# Editing a minibinder against a glutaredoxin domain

The target is a glutaredoxin domain-containing protein from Actinomycetes.

Target sequence: MTPTTMGDLPRTTRVAPKITVYGPPECPNCDKAMKLFDRKGITATKISVSEGDANHVYVTKTLGYETAPVVIVELENGRTVHWGGHRQDMLTALVRLCTTGLKAEQYEEEATAS

Starting binder: PFSYHFKKGGPMSKEEFIKEHLENFKGMLKMIKEALEEGEIKEAKEIAKELLEDMKDFLKDLLN

The two are predicted to dock like this:
């Protein structure tokens, strides 16, 4: 499995990404990610996992991550990007995409402003 | 506390913790550089604030 890099996220999108954070119920780095998203006005969902449940199997066996949090970003055109562990660099790149990079309202705003 | 291993159910090693944060710091510095090259000063400042907060948390966790 090749590690996810910031280059794997697009710089722009026309559809707000769907963001899901997986981790155990007590997960300080999950909390840091969720607080960052909340502070920036970005909607994200935290799913708590424990050993033996389907979501735990998904992130540890299907995706193959060893450390929390696992972040899954669903992008336009059915593409997904994901990573595991504390990746403040990836979280920052994702915030940029969701704020500066989100262009859907720009197209609508231009059409109505003229 | 350090990042948690799903399979072990506990924190990562100190060495893994340090490496993880150093790689993250390098990535965030690259983003600041790119924002500055694009003339996005406000964006560069925001990324720098996030980097400082991550470094503060890193030191707190490392020294506890």
């Amino acid at each position: 499995m090749t590690p996810t890099t910031m280059g794997d996220l697009p710089r722009t999108t026309r559809v707000a990404p769907k963001i899901t954070v997986y981790g155990p119920p007590e997960c300080p780095n999950c909390d840091k990610a969720m607080k960052l998203f909340d502070r920036k006005g970005i909607t994200a969902t935290k799913i708590s996992v424990s050993e033996g449940d389907a979501n735990h199997v998904y992130v540890t066996k299907t995706l193959g991550y060893e450390t929390a949090p696992v972040v899954i970003v669903e992008l336009e055109n059915g593409r997904t990007v994901h990573w595991g562990g504390h990746r403040q660099d990836m979280l920052t790149a994702l915030v940029r995409l969701c704020t500066t990079g989100l262009k859907a309202e720009q197209y609508e705003e231009e059409a109505t402003a003229s | 506390p350090f990042s948690y291993h799903f399979k072990k159910g506990g924190p990562m090693s100190k060495e893994e913790f340090i490496k993880e944060h150093l790689e993250n710091f390098k990535g965030m510095l690259k983003m600041i550089k790119e924002a500055l090259e694009e003339g996005e000063i406000k964006e560069a400042k925001e990324i720098a604030k996030e980097l400082l907060e991550d470094m503060k948390d890193f030191l707190k966790d490392l020294l506890n």

Nothing here was measured in an assay: the structures and all effects on binding are a model's predictions.

## The first helix

What happens when the starting binder, our first template, takes N24->Y and M31->F together?

Predicted affinity is lower, and the template stays. Binder N24 hydrogen-bonds to the backbone of target H86 and rests against R87, while binder M31 lies against target M6, T92 and A93. The variant cannot be placed reliably on the target. Aromatic rings may be too bulky for these sites, but neither edit can be blamed separately.

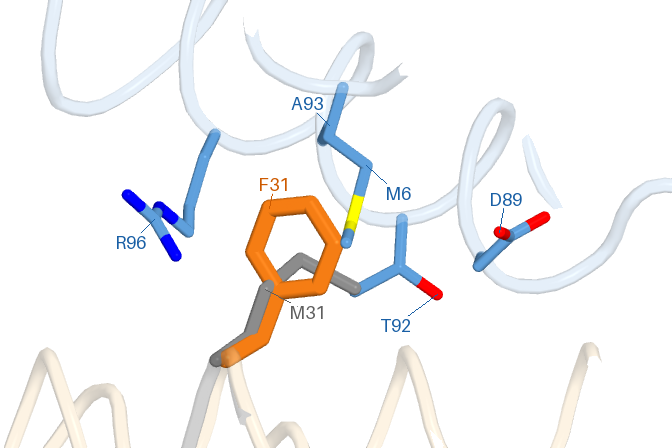
M31->F, with the variant laid onto the template's pose, showing the old side chain in gray, the new one in orange and target M6, D89, T92, A93 and R96 in blue. Each close-up shows one of several predicted models, with close polar atoms joined by dashes; the text follows the consensus of the predictions, so the two can differ.

How does E38->Q, which removes a charge from the first helix, affect binding?

Predicted affinity is about the same, so the edit is not kept. Binder E38 forms a salt bridge with target R11, whereas glutamine finds no lasting partner. Two salt bridges from the second helix also disappear, which suggests that these particular charge pairs contribute little.

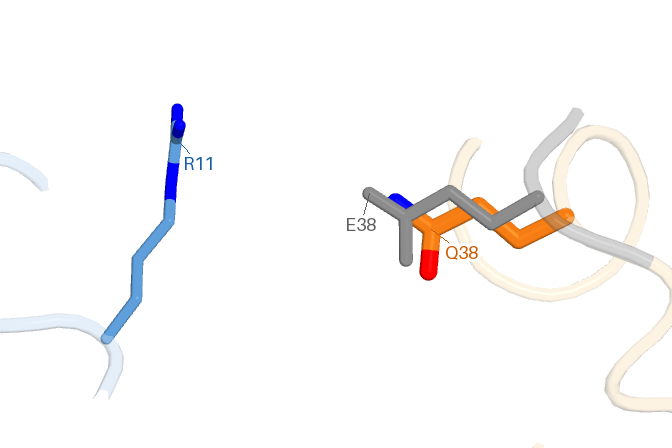
E38->Q beside target R11.

What comes of adding a side chain with G27->N?

The edit is computed to be favorable, and this variant becomes the template. Glycine only grazes target M6 and D89. Asparagine reaches D89, lying against it and making a hydrogen bond, a natural pairing of amide and carboxylate that probably explains the gain. Nearby, binder N24 shifts its hydrogen bond from the backbone of target H86 to that of Q88.

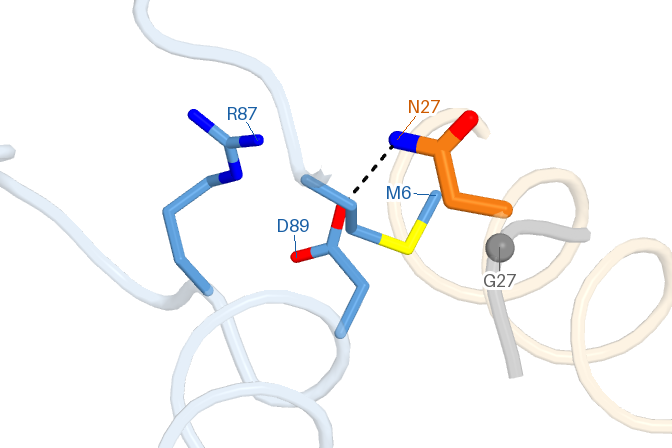
G27->N with target M6, R87 and D89.

One helical turn along, what does M31->K do?

It is predicted to diminish binding, and methionine stays. In the template, binder M31 touches target M6, D89, T92 and A93. Lysine keeps only M6 and brings its positive charge near target R11. Lost packing and charge repulsion are both plausible causes.

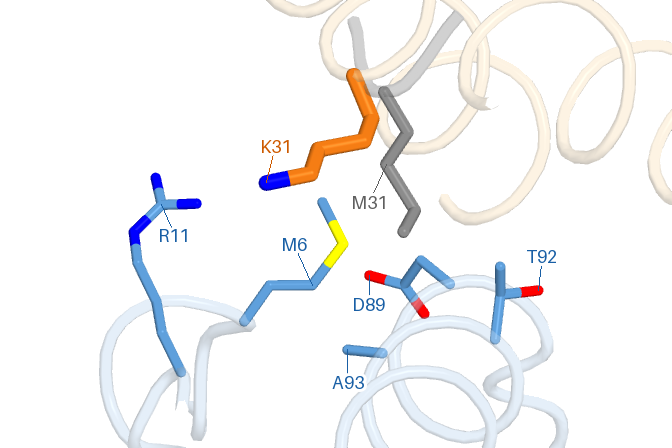
M31->K among target M6, R11, D89, T92 and A93.

## The N-terminal loop and the helices beside it

How does the template respond to F6->W combined with E38->Q?

The modelled interaction gets stronger, and both edits are carried forward. Binder F6, in the N-terminal loop, sits in a pocket lined by target V59, T60, E66, T67, A68 and V70. Tryptophan preserves those contacts and the backbone hydrogen bond to E66, and its larger ring also reaches target G23, P24, V49 and H56. Binder E38, paired with target R96 in this template, becomes a glutamine that merely brushes target R11. Since E38->Q alone made little difference earlier, fuller occupation of the pocket is the likelier explanation.

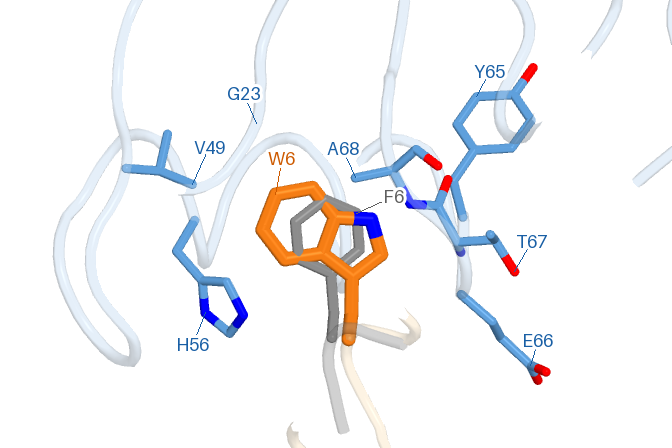
F6->W with target G23, V49, H56 and Y65 through A68.

What about a tryptophan in the second helix, through E50->W?

The variant is about as likely to bind, by the model, and the template keeps E50. Salt bridges to target R39 and K40 give way to packing against K40, T92 and V95. The new nonpolar contact may roughly repay the lost charge pairs.

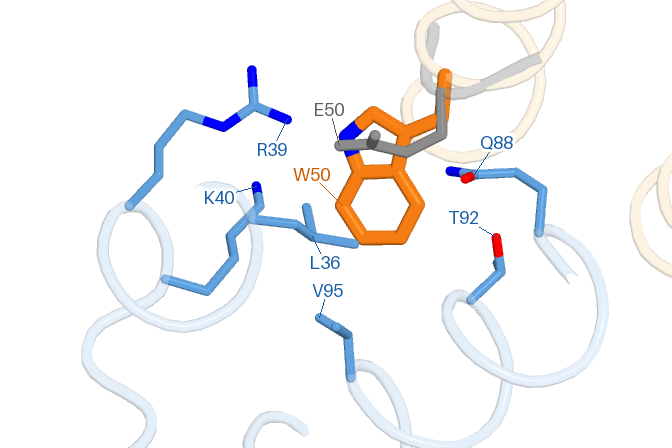
E50->W near target L36, R39, K40, Q88, T92 and V95.

What follows from pairing K7->Q with N24->D?

Predicted affinity holds roughly level, and neither edit is adopted. Binder K7 leans on target E66, which glutamine hardly reaches. At binder position 24, aspartate hydrogen-bonds to target H86 and to the backbone of Q88 and D89, but it also sits close to the negative charge of D89. The added bonds may be offset by that repulsion or by the looser loop contact.

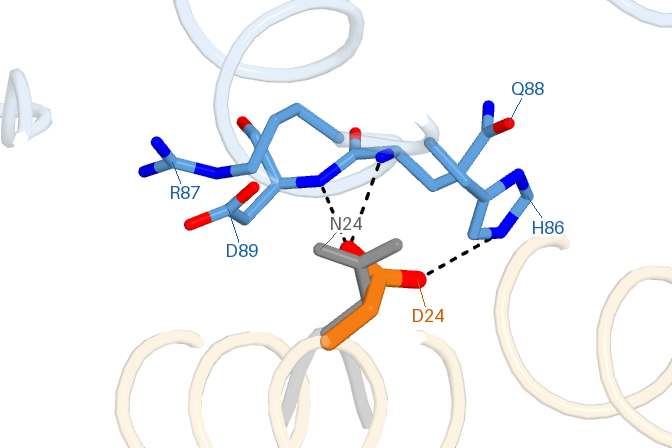
N24->D beside target H86, R87, Q88 and D89.

Suppose each helix receives an aromatic residue, with N27->W and E53->Y. What is predicted?

The variant is far less likely to bind, by the model, and is set aside. Binder N27 touches target M6 and hydrogen-bonds to D89, while binder E53 has no consistent partner. No dependable bound structure emerges for the variant. Crowding at position 27 is a reasonable suspicion, although the tyrosine's share is unknown.

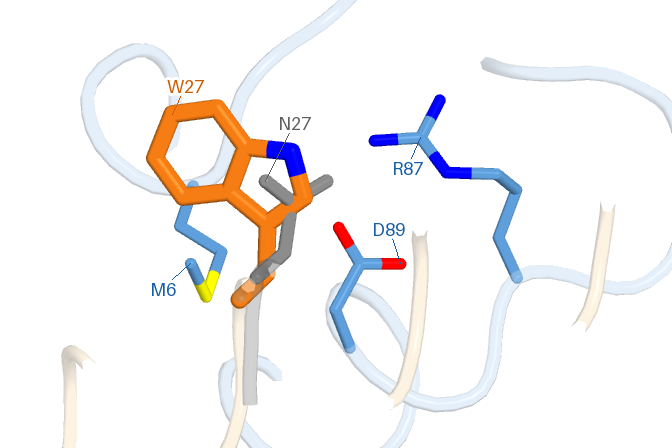
N27->W with target M6, R87 and D89.

How do N27->G and Q38->K fare together?

The pair is computed to be unfavorable, leaving the template as it is. Returning to glycine gives up the hydrogen bond to target D89, undoing an edit that helped on its own. Lysine at binder position 38 also puts a positive charge near target R11. Either change could contribute, and a new salt bridge from binder E40 to target R96 does not appear to compensate.

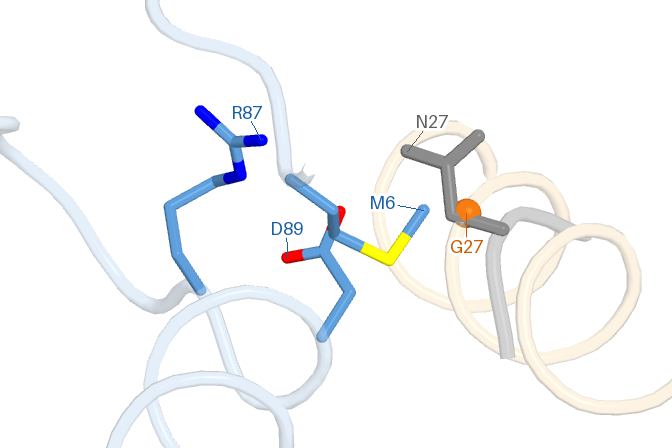
N27->G with target M6, R87 and D89.

## The pocket and the target's H86 to D89 stretch

What is the effect of W6->T together with N24->H?

Predicted affinity is much lower, and both edits are dropped. In the template, W6 fills the pocket and N24 meets target H86 and R87. The model finds no trustworthy placement for the variant. Threonine is presumably too small to stand in for tryptophan, and histidine may fit poorly against the target's backbone.

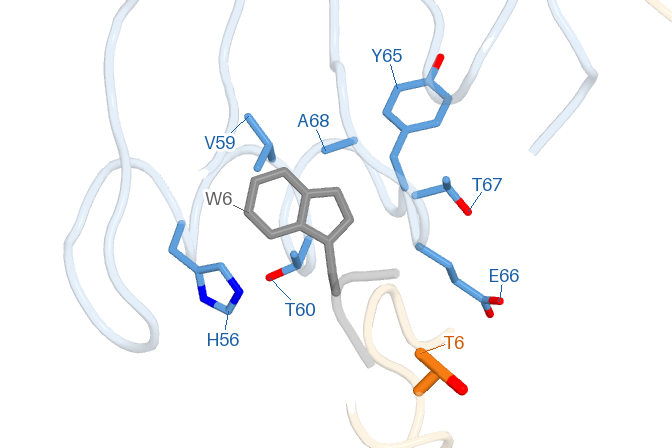
W6->T, laid onto the template's pose, with target H56, V59, T60 and Y65 through A68.

What if two side chains on the first helix are shortened, by N24->G and M28->S?

The modelled interaction gets much weaker, so the template is retained. Glycine loses the contacts of binder N24 with target H86 and R87. Binder M28 lies across target Q88, D89 and T92, whereas serine only skims Q88 and T92. Together the edits strip much of the contact from the middle of this helix, the probable source of the loss.

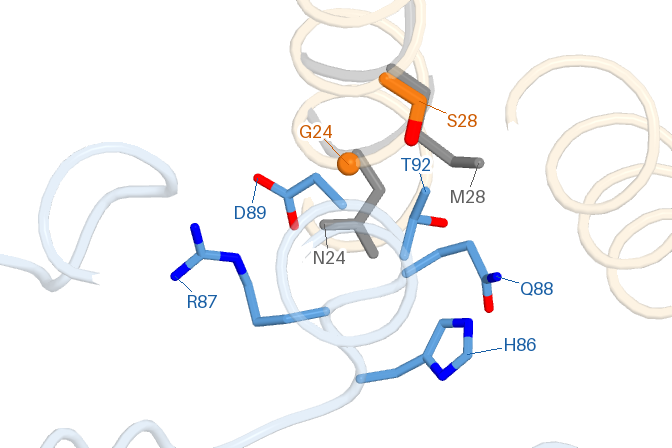
M28->S and N24->G facing target H86 through D89 and T92.

What does the single edit H21->N do?

This variant is less likely to bind, by the model, and H21 remains. The binder's histidine rests against target H86, and the smaller asparagine scarcely meets it. With no other edit present, the result suggests that contact between the two histidines is useful.

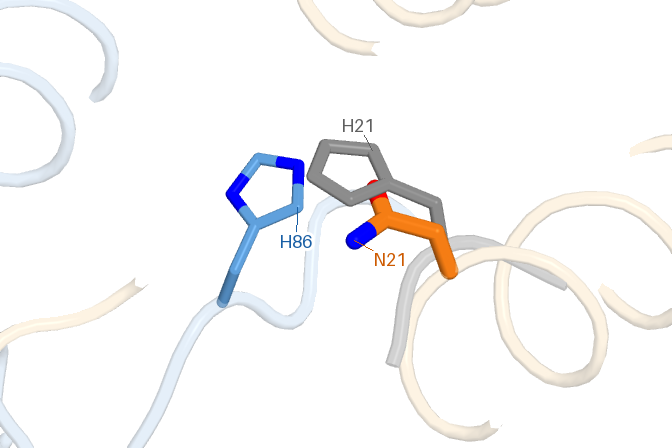
H21->N beside target H86.

How does W6->S fare when it accompanies N24->H?

The pair is predicted to diminish binding sharply and is not kept. As with threonine, the bound arrangement is too uncertain to read contacts from. Serine would probably leave most of the tryptophan's pocket empty. Both variants also carry N24->H, however, so neither isolates the cost of shrinking binder position 6.

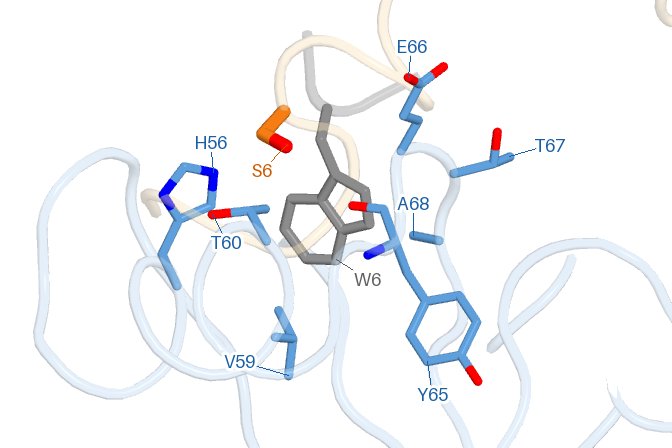
W6->S, laid onto the template's pose, with target H56, V59, T60 and Y65 through A68.

## The second helix and the start of the loop

What results from E53->F on the second helix?

It is predicted to boost binding and joins the template. The glutamate has no stable target contact, while phenylalanine settles against target R39. An aromatic ring can lie along an arginine's long side chain, which may account for the gain. This also hints that N27->W was the greater problem in the earlier variant containing E53->Y, though tyrosine was never tried alone.

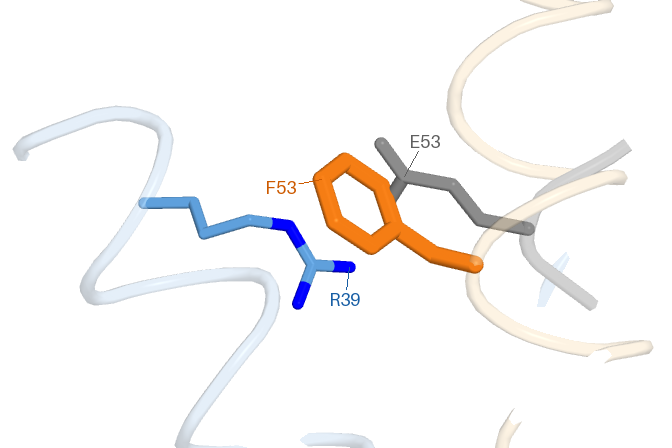
E53->F beside target R39.

What happens with S3->G in the loop and L29->I in the first helix?

Predicted affinity is much higher, and both edits enter the template. Binder S3 hydrogen-bonds to target N29 and the backbone of A68, whereas glycine makes only glancing contact with target P28 and N29. Neither leucine nor isoleucine at binder position 29 steadily touches the target. Binder Y4 gains packing against target A68, but other loop contacts are lost. The contacts do not explain so large a gain, and neither edit can take the credit alone.

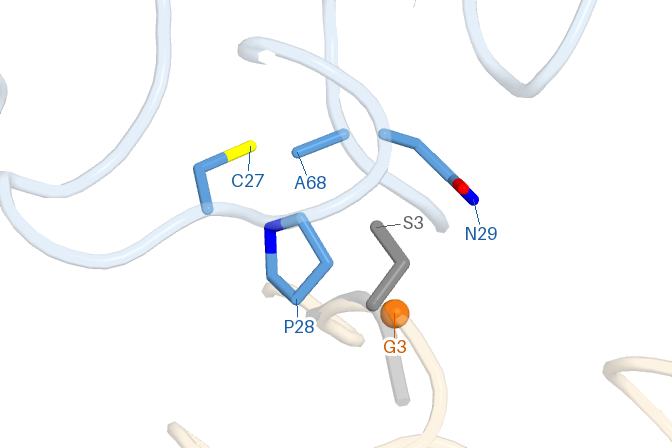
S3->G near target C27, P28, N29 and A68.

How does D54->Y change the prediction?

The edit is computed to be strongly unfavorable, and D54 stays. The binder's aspartate hydrogen-bonds to target H86 and sits against both H86 and Q88. Tyrosine retains only the Q88 contact, and binder M12 and E20 lose their contacts with target T67. The large ring may both remove a useful polar bond and disturb how the binder sits.

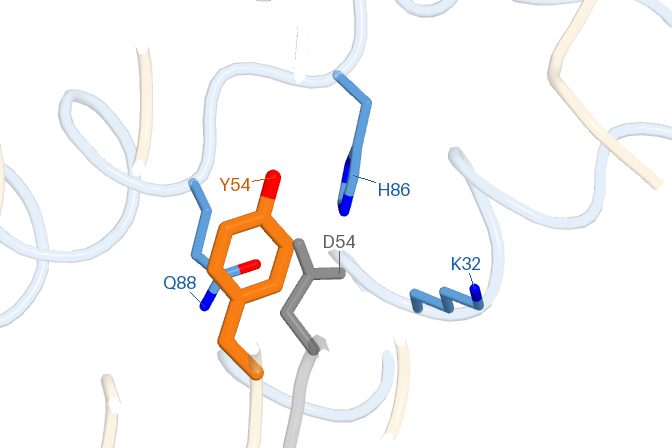
D54->Y with target K32, H86 and Q88.

## The whole interface

The best design carries S3->G, F6->W, G27->N, L29->I, E38->Q and E53->F. Its predicted affinity is much higher than that of the starting binder, and its interface is modelled with confidence.

Final binder: PFGYHWKKGGPMSKEEFIKEHLENFKNMIKMIKEALEQGEIKEAKEIAKELLFDMKDFLKDLLN

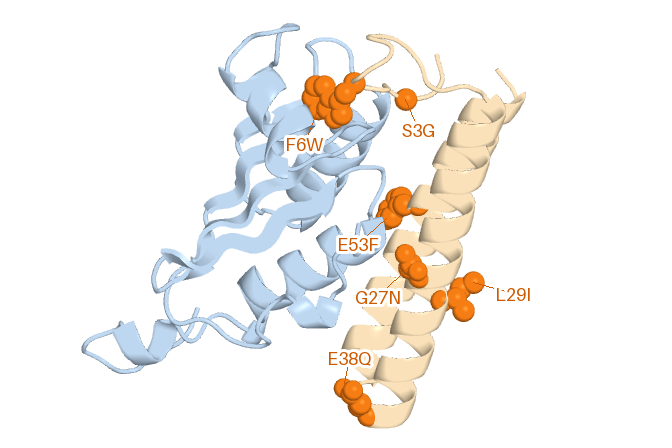
The final complex, with the target in pale blue, the binder in pale orange and the side chains that differ from the start as orange spheres.

What does this target want from a binder?

The predictions favor a large aromatic residue at binder position 6, with tryptophan apparently the best of those tried for the pocket around target V49, V59 and V70. Backbone hydrogen bonds from binder Y4 and W6 to target A68 and E66 hold the loop alongside it. Binder G3 and I29 are favored as a pair, for reasons that remain unclear.

Along target H86 to D89, the predictions favor closely fitted polar groups: binder H21 and D54 against H86, a compact asparagine or aspartate at binder position 24 for the backbone, and binder N27 for D89. Methionines at binder positions 28 and 31 supply flexible nonpolar packing beside them. On the second helix, F53 is favored against target R39, amid acidic residues that face the target's lysines and arginines. The salt bridges from binder positions 38 and 50 appear replaceable.

The predictions argue against lysine at binder position 31, asparagine at 21 and tyrosine at 54. With less certainty, because the edits came in pairs, they also discourage small residues at 6 and 28, glycine or rings at 24, tryptophan at 27, and lysine at 38, near target R11.